The binder, a nanobody, covers a surface of a YigZ family protein where a serine-bearing loop and exposed aromatic strand residues lie beside a helical face. Both the structures and the effects on binding come from computation rather than measurement.

Target sequence: MAVFEPYLVPAADAGFEEEIKKSRFITYLAHTASIEAAKAFVQQIKTKHSDARHNCWAFVAGRPSDSMMWGFSDDGEPSGTAGKPILAQLTGCGVGEITAVVTRYSGGIKLGTGGLVKAYGGGVQQALTVLQTKEKIITSELSLSCEYNQVSLVETLLTEYSGIQLHAEYGHQVDMILELDNRDVEAFSAKLKNRSGGRIIPTSDLDK

Starting nanobody: EVQLVESGGGLVQAGGSLRLSCVASGITVEDSFMAWYRQPPGNERDWVATIHQFGTKYADSVKGRFTVSRDNAKNTLYLQMNSLEPEDTATYYCWDVENKIWGQGTLVTVSS

Co-folded model of the target and the binder:
């Protein structure tokens, strides 16, 4: 149900450019963590290349296998010749949260449908070879309050679970916001409650 | 208009097999990116498998047990489910990626 397995995402933009039969194909890859972000990137490239007849695209806007987060467009190329070849390359590489846009400036020589499929898919394949990736760990935020003399207990346990302190506010008590691997939330919370004698009970963000 | 109609669900014992069908209209299955999802009782929909003209992918939980195929003459997508386990109990849906259309679903119940 909830999928907590880490997956690869782009760590930086990547690109590739080539000329095929006098047509110039410019491939852009970007990290896009949502469908909204993917569409915004597409629009950014369309604006940058507003004089190009074709800005074809595809995205995998979530984890690699989540086809509900996929999209593509031929942007005026013949049906099935641009968007689908681009998407096939993205879904085959195992990287999520990625959008590809391929801008074409036509050189007056027709490539045919097979040539277009090879050009659009091939450009993305080449850009993917230079793409830097990083592992995305699915995390949750935990909130807690503790006494000043309990901070080192929380910090020690957080380090044991490789978690991160996002925020701490020092008032009458210390209010902390922590971030850790969602797979560890239950074990961390139970251990913290046990080691604090029941006095520290973290609450998780209500996200799914 | 795009319509997807699933069928073939039912009650089966653990270890058994079923084949689900998804009959499509308004799209050509051969040229489409399509997927199977399932929704276990009381849970969210989970991805099962994806098929398109360039390949097929499966969720780890079903890999080696489930096979997606299509019959282009009947414009139908299939899900062959073998070695069924109680955890496979769910309503199964087909999904058309381009048009973002679900079918109505077909219930599969696997008894222990």
């Amino acid at each position: 149900m909830a999928v907590f397995e880490p997956y690869l995402v782009p760590a930086a933009d990547a690109g590739f450019e080539e000329e095929i039969k006098k047509s110039r194909f410019i491939t852009y890859l970007a990290h896009t963590a949502s469908i909204e972000a993917a569409k915004a990137f597409v629009q950014q490239i369309k604006t940058k290349h507003s004089d190009a007849r074709h800005n074809c695209w595809a995205f995998v806007a979530g984890r690699p296998s989540d086809s509900m987060m996929w999209g593509f467009s031929d942007d005026g190329e013949p049906s099935g010749t641009a968007g689908k070849p681009i998407l096939a390359q993205l879904t085959g590489c195992g990287v999520g949260e990625i959008t590809a846009v391929v801008t074409r400036y036509s050189g007056g020589i027709k490539l045919g449908t097979g040539g277009l499929v090879k050009a659009y898919g091939g450009g993305v394949q080449q850009a993917l070879t230079v793409l830097q990736t990083k592992e995305k760990i699915i995390t949750s935020e935990l909130s807690l309050s503790c006494e000043y003399n309990q901070v080192s207990l929380v910090e020690t346990l957080l380090t044991e679970y490789s978690g991160i302190q996002l925020h701490a506010e020092y008032g009458h008590q210390v209010d902390m916001i922590l971030e850790l691997d969602n797979r560890d939330v239950e074990a961390f919370s139970a251990k913290l409650k046990n080691r604090s004698g029941g006095r520290i009970i973290p609450t998780s963000d209500l996200d799914k | 208009e795009v319509q997807l109609v699933e069928s073939g669900g039912g009650l089966v014992q653990a270890g058994g097999s079923l084949r689900l069908s998804c009959v499509a209209s308004g799209i050509t299955v051969e040229d489409s990116f399509m997927a199977w999802y399932r929704q276990p009782p009381g849970n969210e929909r989970d991805w099962v498998a994806t098929i398109h003209q360039f390949g097929t992918k499966y969720a780890d939980s079903v890999k080696g047990r489930f096979t997606v195929s299509r019959d282009n003459a009947k414009n139908t997508l299939y899900l062959q489910m073998n070695s069924l386990e109680p955890e496979d109990t769910a309503t199964y849906y087909c999904w058309d990626v381009e048009n973002k259309i679900w079918g109505q679903g077909t219930l599969v119940t696997v008894s222990s």

Numbering runs sequentially along each chain, without an antibody scheme. The target offers loop residues Ser65 to Met68, strand residues Trp70 and Phe72, and a helical stretch from Lys84 to Gly92. Each step is compared with the working design, the best so far.

## Step 1: Position 33

Problem: Does Phe33Glu make a stronger or weaker binder?

Solution: Much weaker, by prediction. The binder's Phe33, in CDR1, rests against the target's Trp70, Lys84, Leu87 and Ala88. With glutamate, no reliable complex emerges, probably because a charged group suits this largely greasy pocket poorly.

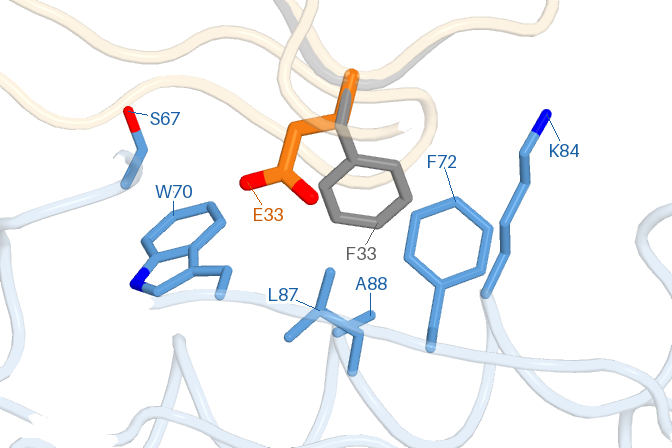
Phe33Glu overlaid on the earlier pose near target Trp70, Lys84 and Leu87, with the old side chain gray, the new one orange and target residues blue. Here and below, any dashes link polar atoms that lie close in one sampled model; the description keeps to bonds found in a majority of the models.

## Step 2: Position 95

Problem: Is Trp95Gln tolerated without loss of affinity?

Solution: No, predicted affinity falls sharply. Trp95, in the binder's CDR3, lies against the target's Met68. The glutamine variant cannot be placed with confidence, suggesting that the methionine needs a broad nonpolar partner.

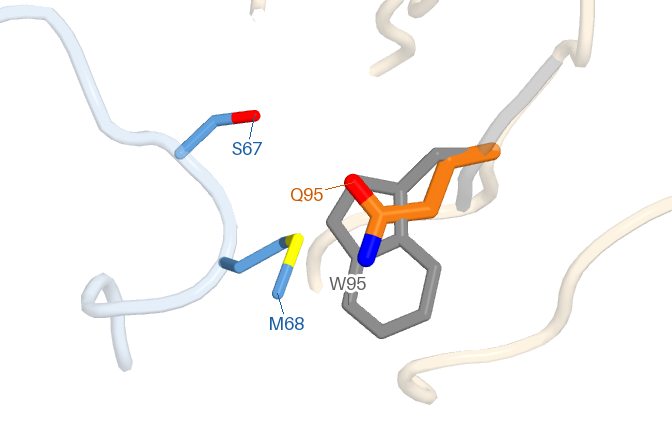
Trp95Gln overlaid on the earlier pose beside target Ser67 and Met68.

## Step 3: Position 33

Problem: Does Phe33Trp strengthen binding?

Solution: No, modelled binding weakens. Tryptophan reaches the same target residues as phenylalanine, so the contacts do not explain the loss. The larger ring may simply fit less comfortably.

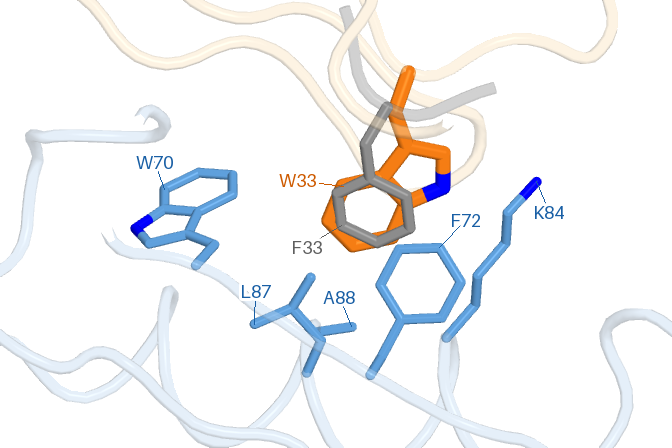
Phe33Trp among target Trp70, Phe72, Lys84, Leu87 and Ala88.

## Step 4: Positions 32, 33, 57 and 95

Problem: Gain, loss or no change from Ser32Thr/Phe33Tyr/Lys57Phe/Trp95Phe?

Solution: A large predicted loss, with no trustworthy pose. The swaps alter both aromatic residues just examined, replace Ser32, which grazes the target's Lys84, and remove the CDR2 lysine that hydrogen bonds to the target's Thr91 backbone. No single swap can be blamed.

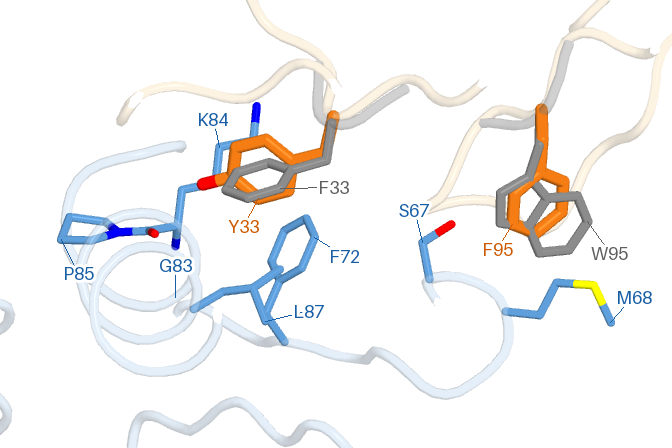
Phe33Tyr and Trp95Phe overlaid on the earlier pose near target Met68, Phe72, Lys84 and Leu87.

## Step 5: Position 35

Problem: Should we worry that Ala35Leu might wreck binding?

Solution: No, it is expected to enhance it. In CDR1, Ala35 hardly reaches the target's Ser67, whereas leucine presses against both Ser67 and Trp70, plausibly filling spare room.

The binder's other contacts shift too. Tyr37 gains a hydrogen bond to the Ser65 backbone, Trp95 gains one to Ser67, and Phe54 reaches Val117, while Tyr37 loses its packing on Met68 and Thr50 its packing on Trp70. Leu35 joins the working design.

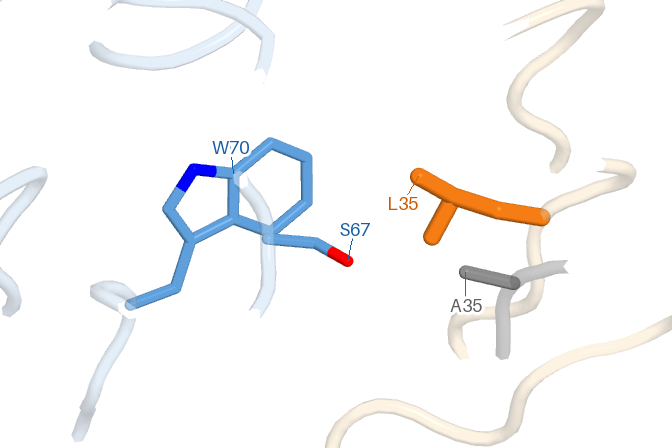
Ala35Leu beside target Ser67 and Trp70.

## Step 6: Position 57

Problem: What happens to binding with Lys57Gln?

Solution: It improves in the model. In the working design, the binder's Lys57 now lies against the target's Gly92, while glutamine only brushes Thr91 and Gly92. Such light contact does not account for the gain, though shedding the positive charge may help. Gln57 is kept.

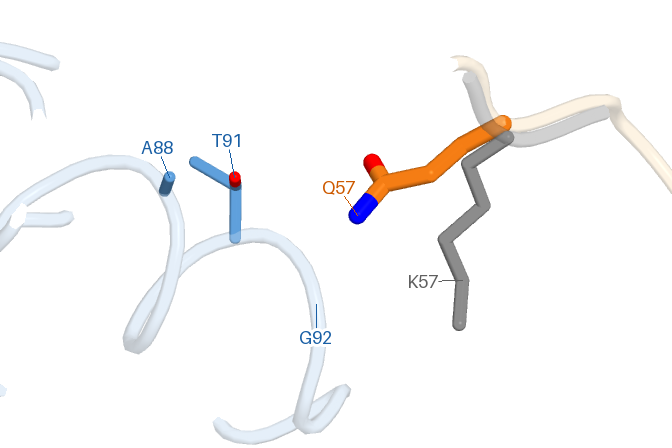
Lys57Gln near target Ala88, Thr91 and Gly92.

## Step 7: Position 98

Problem: Would you call the Glu98Val variant a stronger or weaker binder?

Solution: Far weaker, as computed. Glu98, in CDR3, leans on the target's Phe72 and now forms a salt bridge with its Lys84. Valine keeps the Phe72 contact but cannot pair with the lysine. The binder's Phe33 also loses its packing on Lys84, as do Leu35 and Tyr37 on Ser67, so the branched side chain may unsettle the wider fit. Glu98 stays.

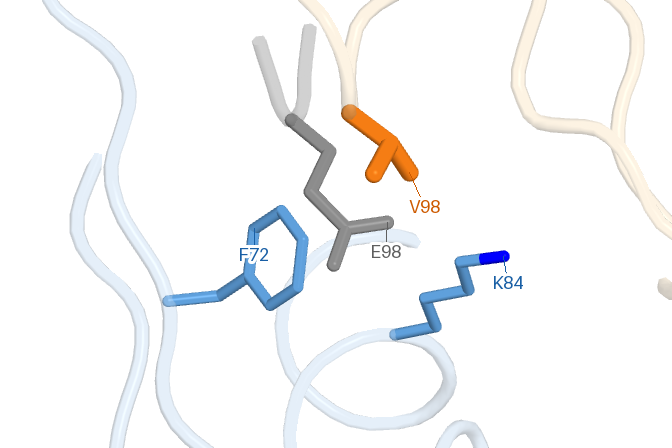
Glu98Val beside target Phe72 and Lys84.

## Step 8: Positions 31, 33, 54 and 57

Problem: Is Asp31Pro/Phe33Gln/Phe54Leu/Gln57Asn tolerated?

Solution: No, predicted affinity drops steeply, and the pose becomes uncertain. Beforehand, the binder's Asp31 hydrogen bonds through its backbone to Lys84, Phe33 fills its pocket, Phe54 covers Pro85, Ala88 and Val117, and Gln57 makes only light contact. Losing both rings is a plausible cause, but the swaps cannot be separated.

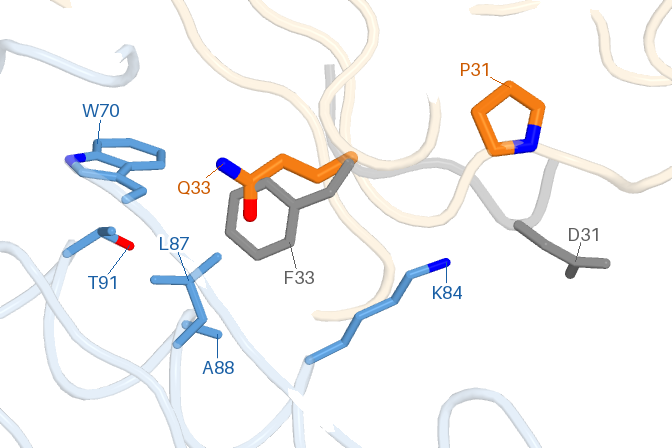
Phe33Gln and Asp31Pro overlaid on the earlier pose near target Trp70, Lys84, Leu87 and Ala88.

## Step 9: Positions 32, 35, 57 and 98

Problem: Does Ser32Gly/Leu35Asn/Gln57Glu/Glu98Ala strengthen binding?

Solution: Yes, modelled binding strengthens. The binder's Glu57 sits against the target's Thr91 and hydrogen bonds to it and to the Gly92 backbone, where glutamine had only grazed. Asn35 trades leucine's packing for a hydrogen bond to Ser67, and Gly32 makes no lasting contact. Elsewhere in the binder, Phe33 extends to Thr91 and Thr50 regains Trp70.

Ala98 keeps the Phe72 contact without the Lys84 salt bridge. That bridge is therefore dispensable here, hinting that valine's shape contributed to the loss in step 7. The new hydrogen bonds may explain the gain, but credit belongs to the whole set, which is carried forward.

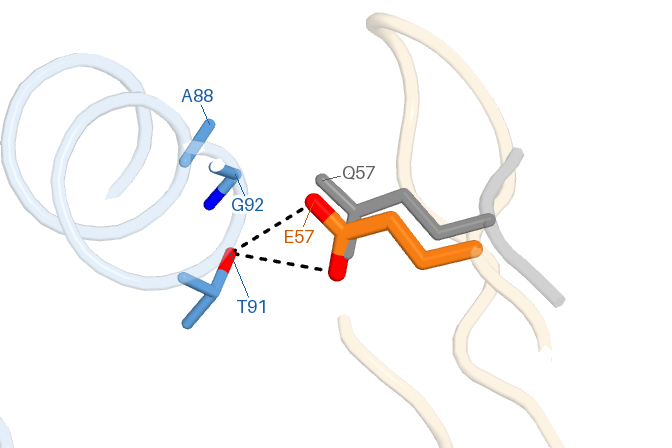
Gln57Glu beside target Ala88, Thr91 and Gly92.

## Step 10: Position 54

Problem: Gain, loss or no change from Phe54Glu?

Solution: A heavy loss is predicted. The binder's Phe54, in CDR2, spreads over the target's Lys84, Pro85, Ala88 and Val117. Glutamate only skims Pro85, Ala88, Gln89 and Val117. This mostly nonpolar patch seems to want a ring's broad face, even with a lysine nearby.

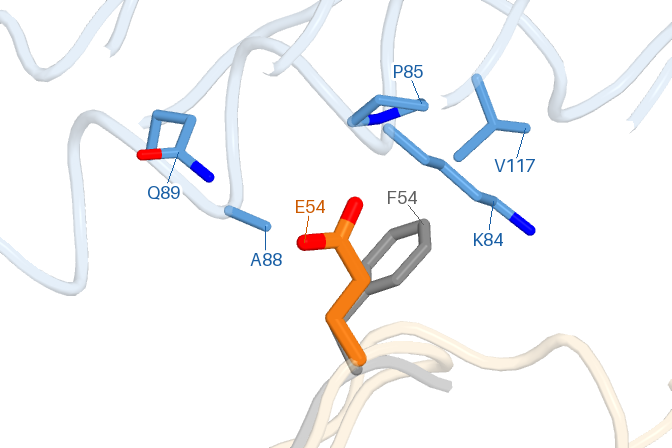
Phe54Glu near target Lys84, Pro85, Ala88, Gln89 and Val117.

## Step 11: Position 59

Problem: Is there reason to fear that Ala59Val will spoil binding?

Solution: No, computed binding stays about the same. Neither side chain at this CDR2 position keeps contact with the target, which probably explains the indifference. The working design retains alanine.

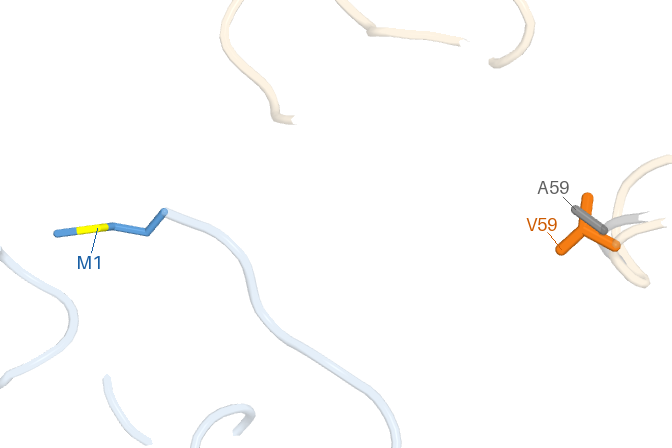
Ala59Val shown with target Met1.

## Step 12: Positions 35, 57, 97 and 98

Problem: What becomes of binding with Asn35Ala/Glu57Gln/Val97Pro/Ala98Glu?

Solution: It is predicted to get much weaker, and no dependable pose is found. The swaps remove the side chains bonding to the target's Ser67, Thr91 and Gly92, and restore glutamate beside Phe72. They also replace the binder's Val97, which touches Trp70 and Phe72. Alanine, glutamine and glutamate each occupied these positions in earlier working designs, so proline distorting CDR3 is a suspect, though it is not tested alone.

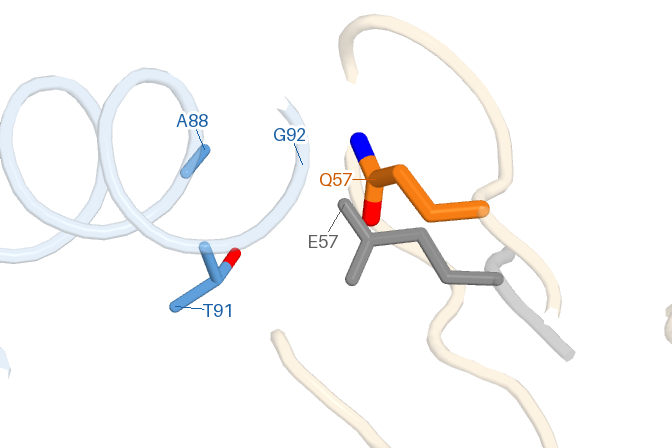
Glu57Gln near target Ala88, Thr91 and Gly92.

## Step 13: Positions 31, 33, 35 and 52

Problem: Stronger or weaker with Asp31Glu/Phe33Tyr/Asn35Ile/His52Leu?

Solution: Much weaker in the model, with no convincing placement. The set changes Asp31 beside the target's Lys84, adds a hydroxyl to the Phe33 ring, removes Asn35's ability to bond to Ser67, and replaces His52, a CDR2 residue resting on Ala88. Tyr33 also appears in step 4, but neither step isolates it.

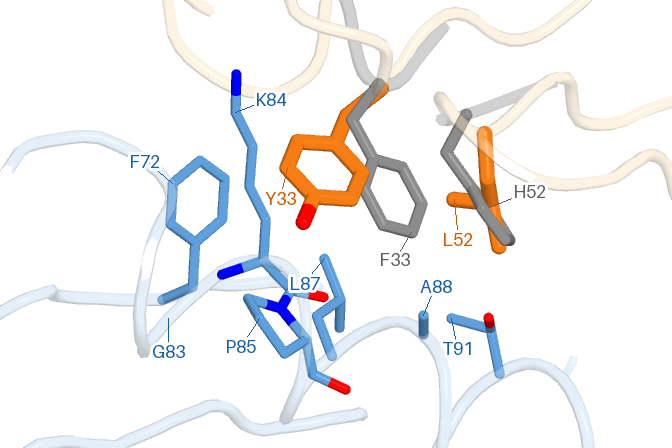
Phe33Tyr and His52Leu overlaid on the earlier pose near target Lys84, Leu87, Ala88 and Thr91.

## Step 14: Positions 53, 59, 95 and 100

Problem: Can the binder take Gln53Val/Ala59Trp/Trp95Leu/Lys100Asn without losing affinity?

Solution: No, expected affinity falls a long way, and the model settles on no clear pose. In the working design, Gln53 grazes the target's Gly80 and Lys84, and Ala59 makes no steady contact. Trp95 bonds to Ser67 and covers Met68, while Lys100 bonds to the Trp70 backbone. Losing tryptophan would fit step 2, though the other swaps may contribute.

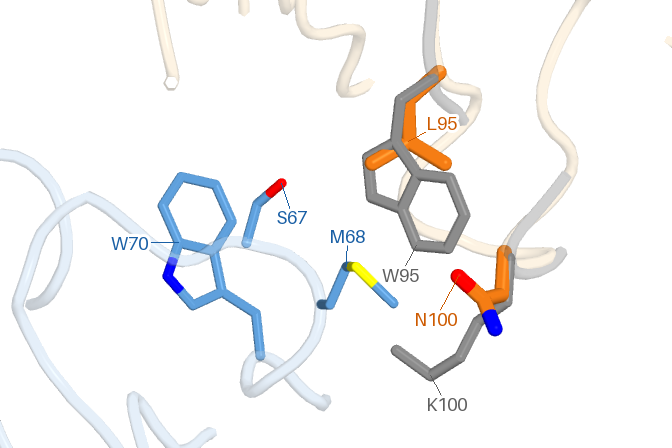
Lys100Asn and Trp95Leu overlaid on the earlier pose near target Ser67, Met68 and Trp70.

## Step 15: Position 52

Problem: Does His52Val tighten binding?

Solution: No, predicted binding is far weaker, and the pose is unreliable. The binder's His52 rests on the target's Ala88, a modest contact for so large an effect. Its ring may also support the shape of CDR2 in a way valine cannot.

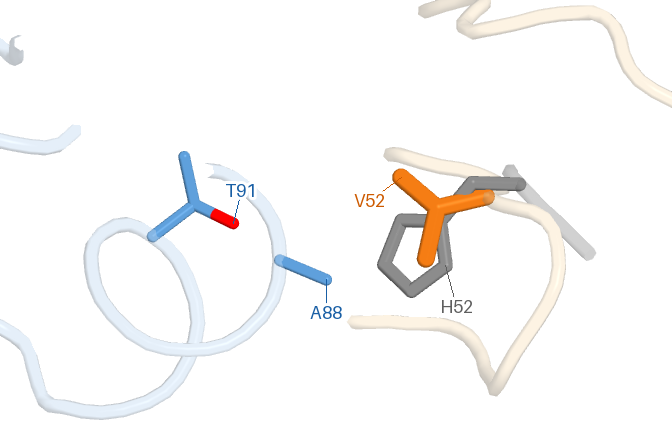
His52Val near target Ala88 and Thr91.

## What the target wants

The best design comes from step 9 and differs from the start by Ser32Gly/Ala35Asn/Lys57Glu/Glu98Ala. Its predicted binding is far better, and its interface is modelled with confidence.

Final nanobody: EVQLVESGGGLVQAGGSLRLSCVASGITVEDGFMNWYRQPPGNERDWVATIHQFGTEYADSVKGRFTVSRDNAKNTLYLQMNSLEPEDTATYYCWDVANKIWGQGTLVTVSS

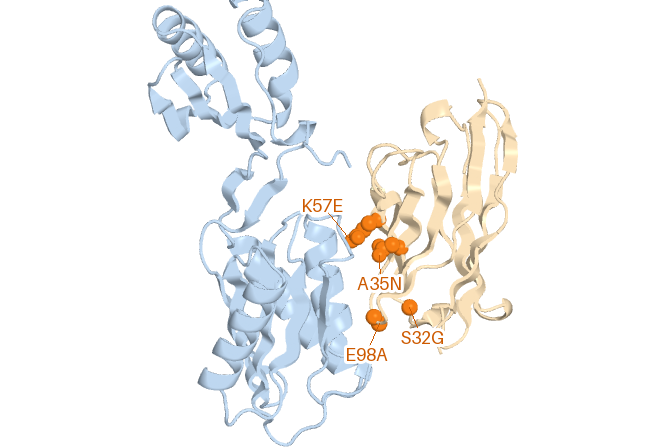
The whole final complex, with the target pale blue, the binder pale orange and side chains that differ from the start as orange spheres.

The predictions favor a core of rings on the binder: Phe33 between the target's Trp70 and its helix, His52 on Ala88, Phe54 over Pro85 and Val117, and Trp95 on Met68. Val97 and Ala98 cover the target's aromatic strand residues, while framework Trp47 and Trp102 flank its loop.

Around this core, the favored design supplies hydrogen bonds from Asn35 and Tyr37 to the serine loop, Glu57 to Thr91 and Gly92, the Asp31 backbone to Lys84, and Lys100 to the Trp70 backbone. Support for Asn35, Glu57 and Ala98 comes from a joint change, and leucine also serves at binder position 35.

The predictions argue against lysine at binder position 57 and, more strongly, against glutamate at 33 or 54, glutamine at 95, and valine at 52 or 98. Even at 33, a ring larger than phenylalanine is disfavored.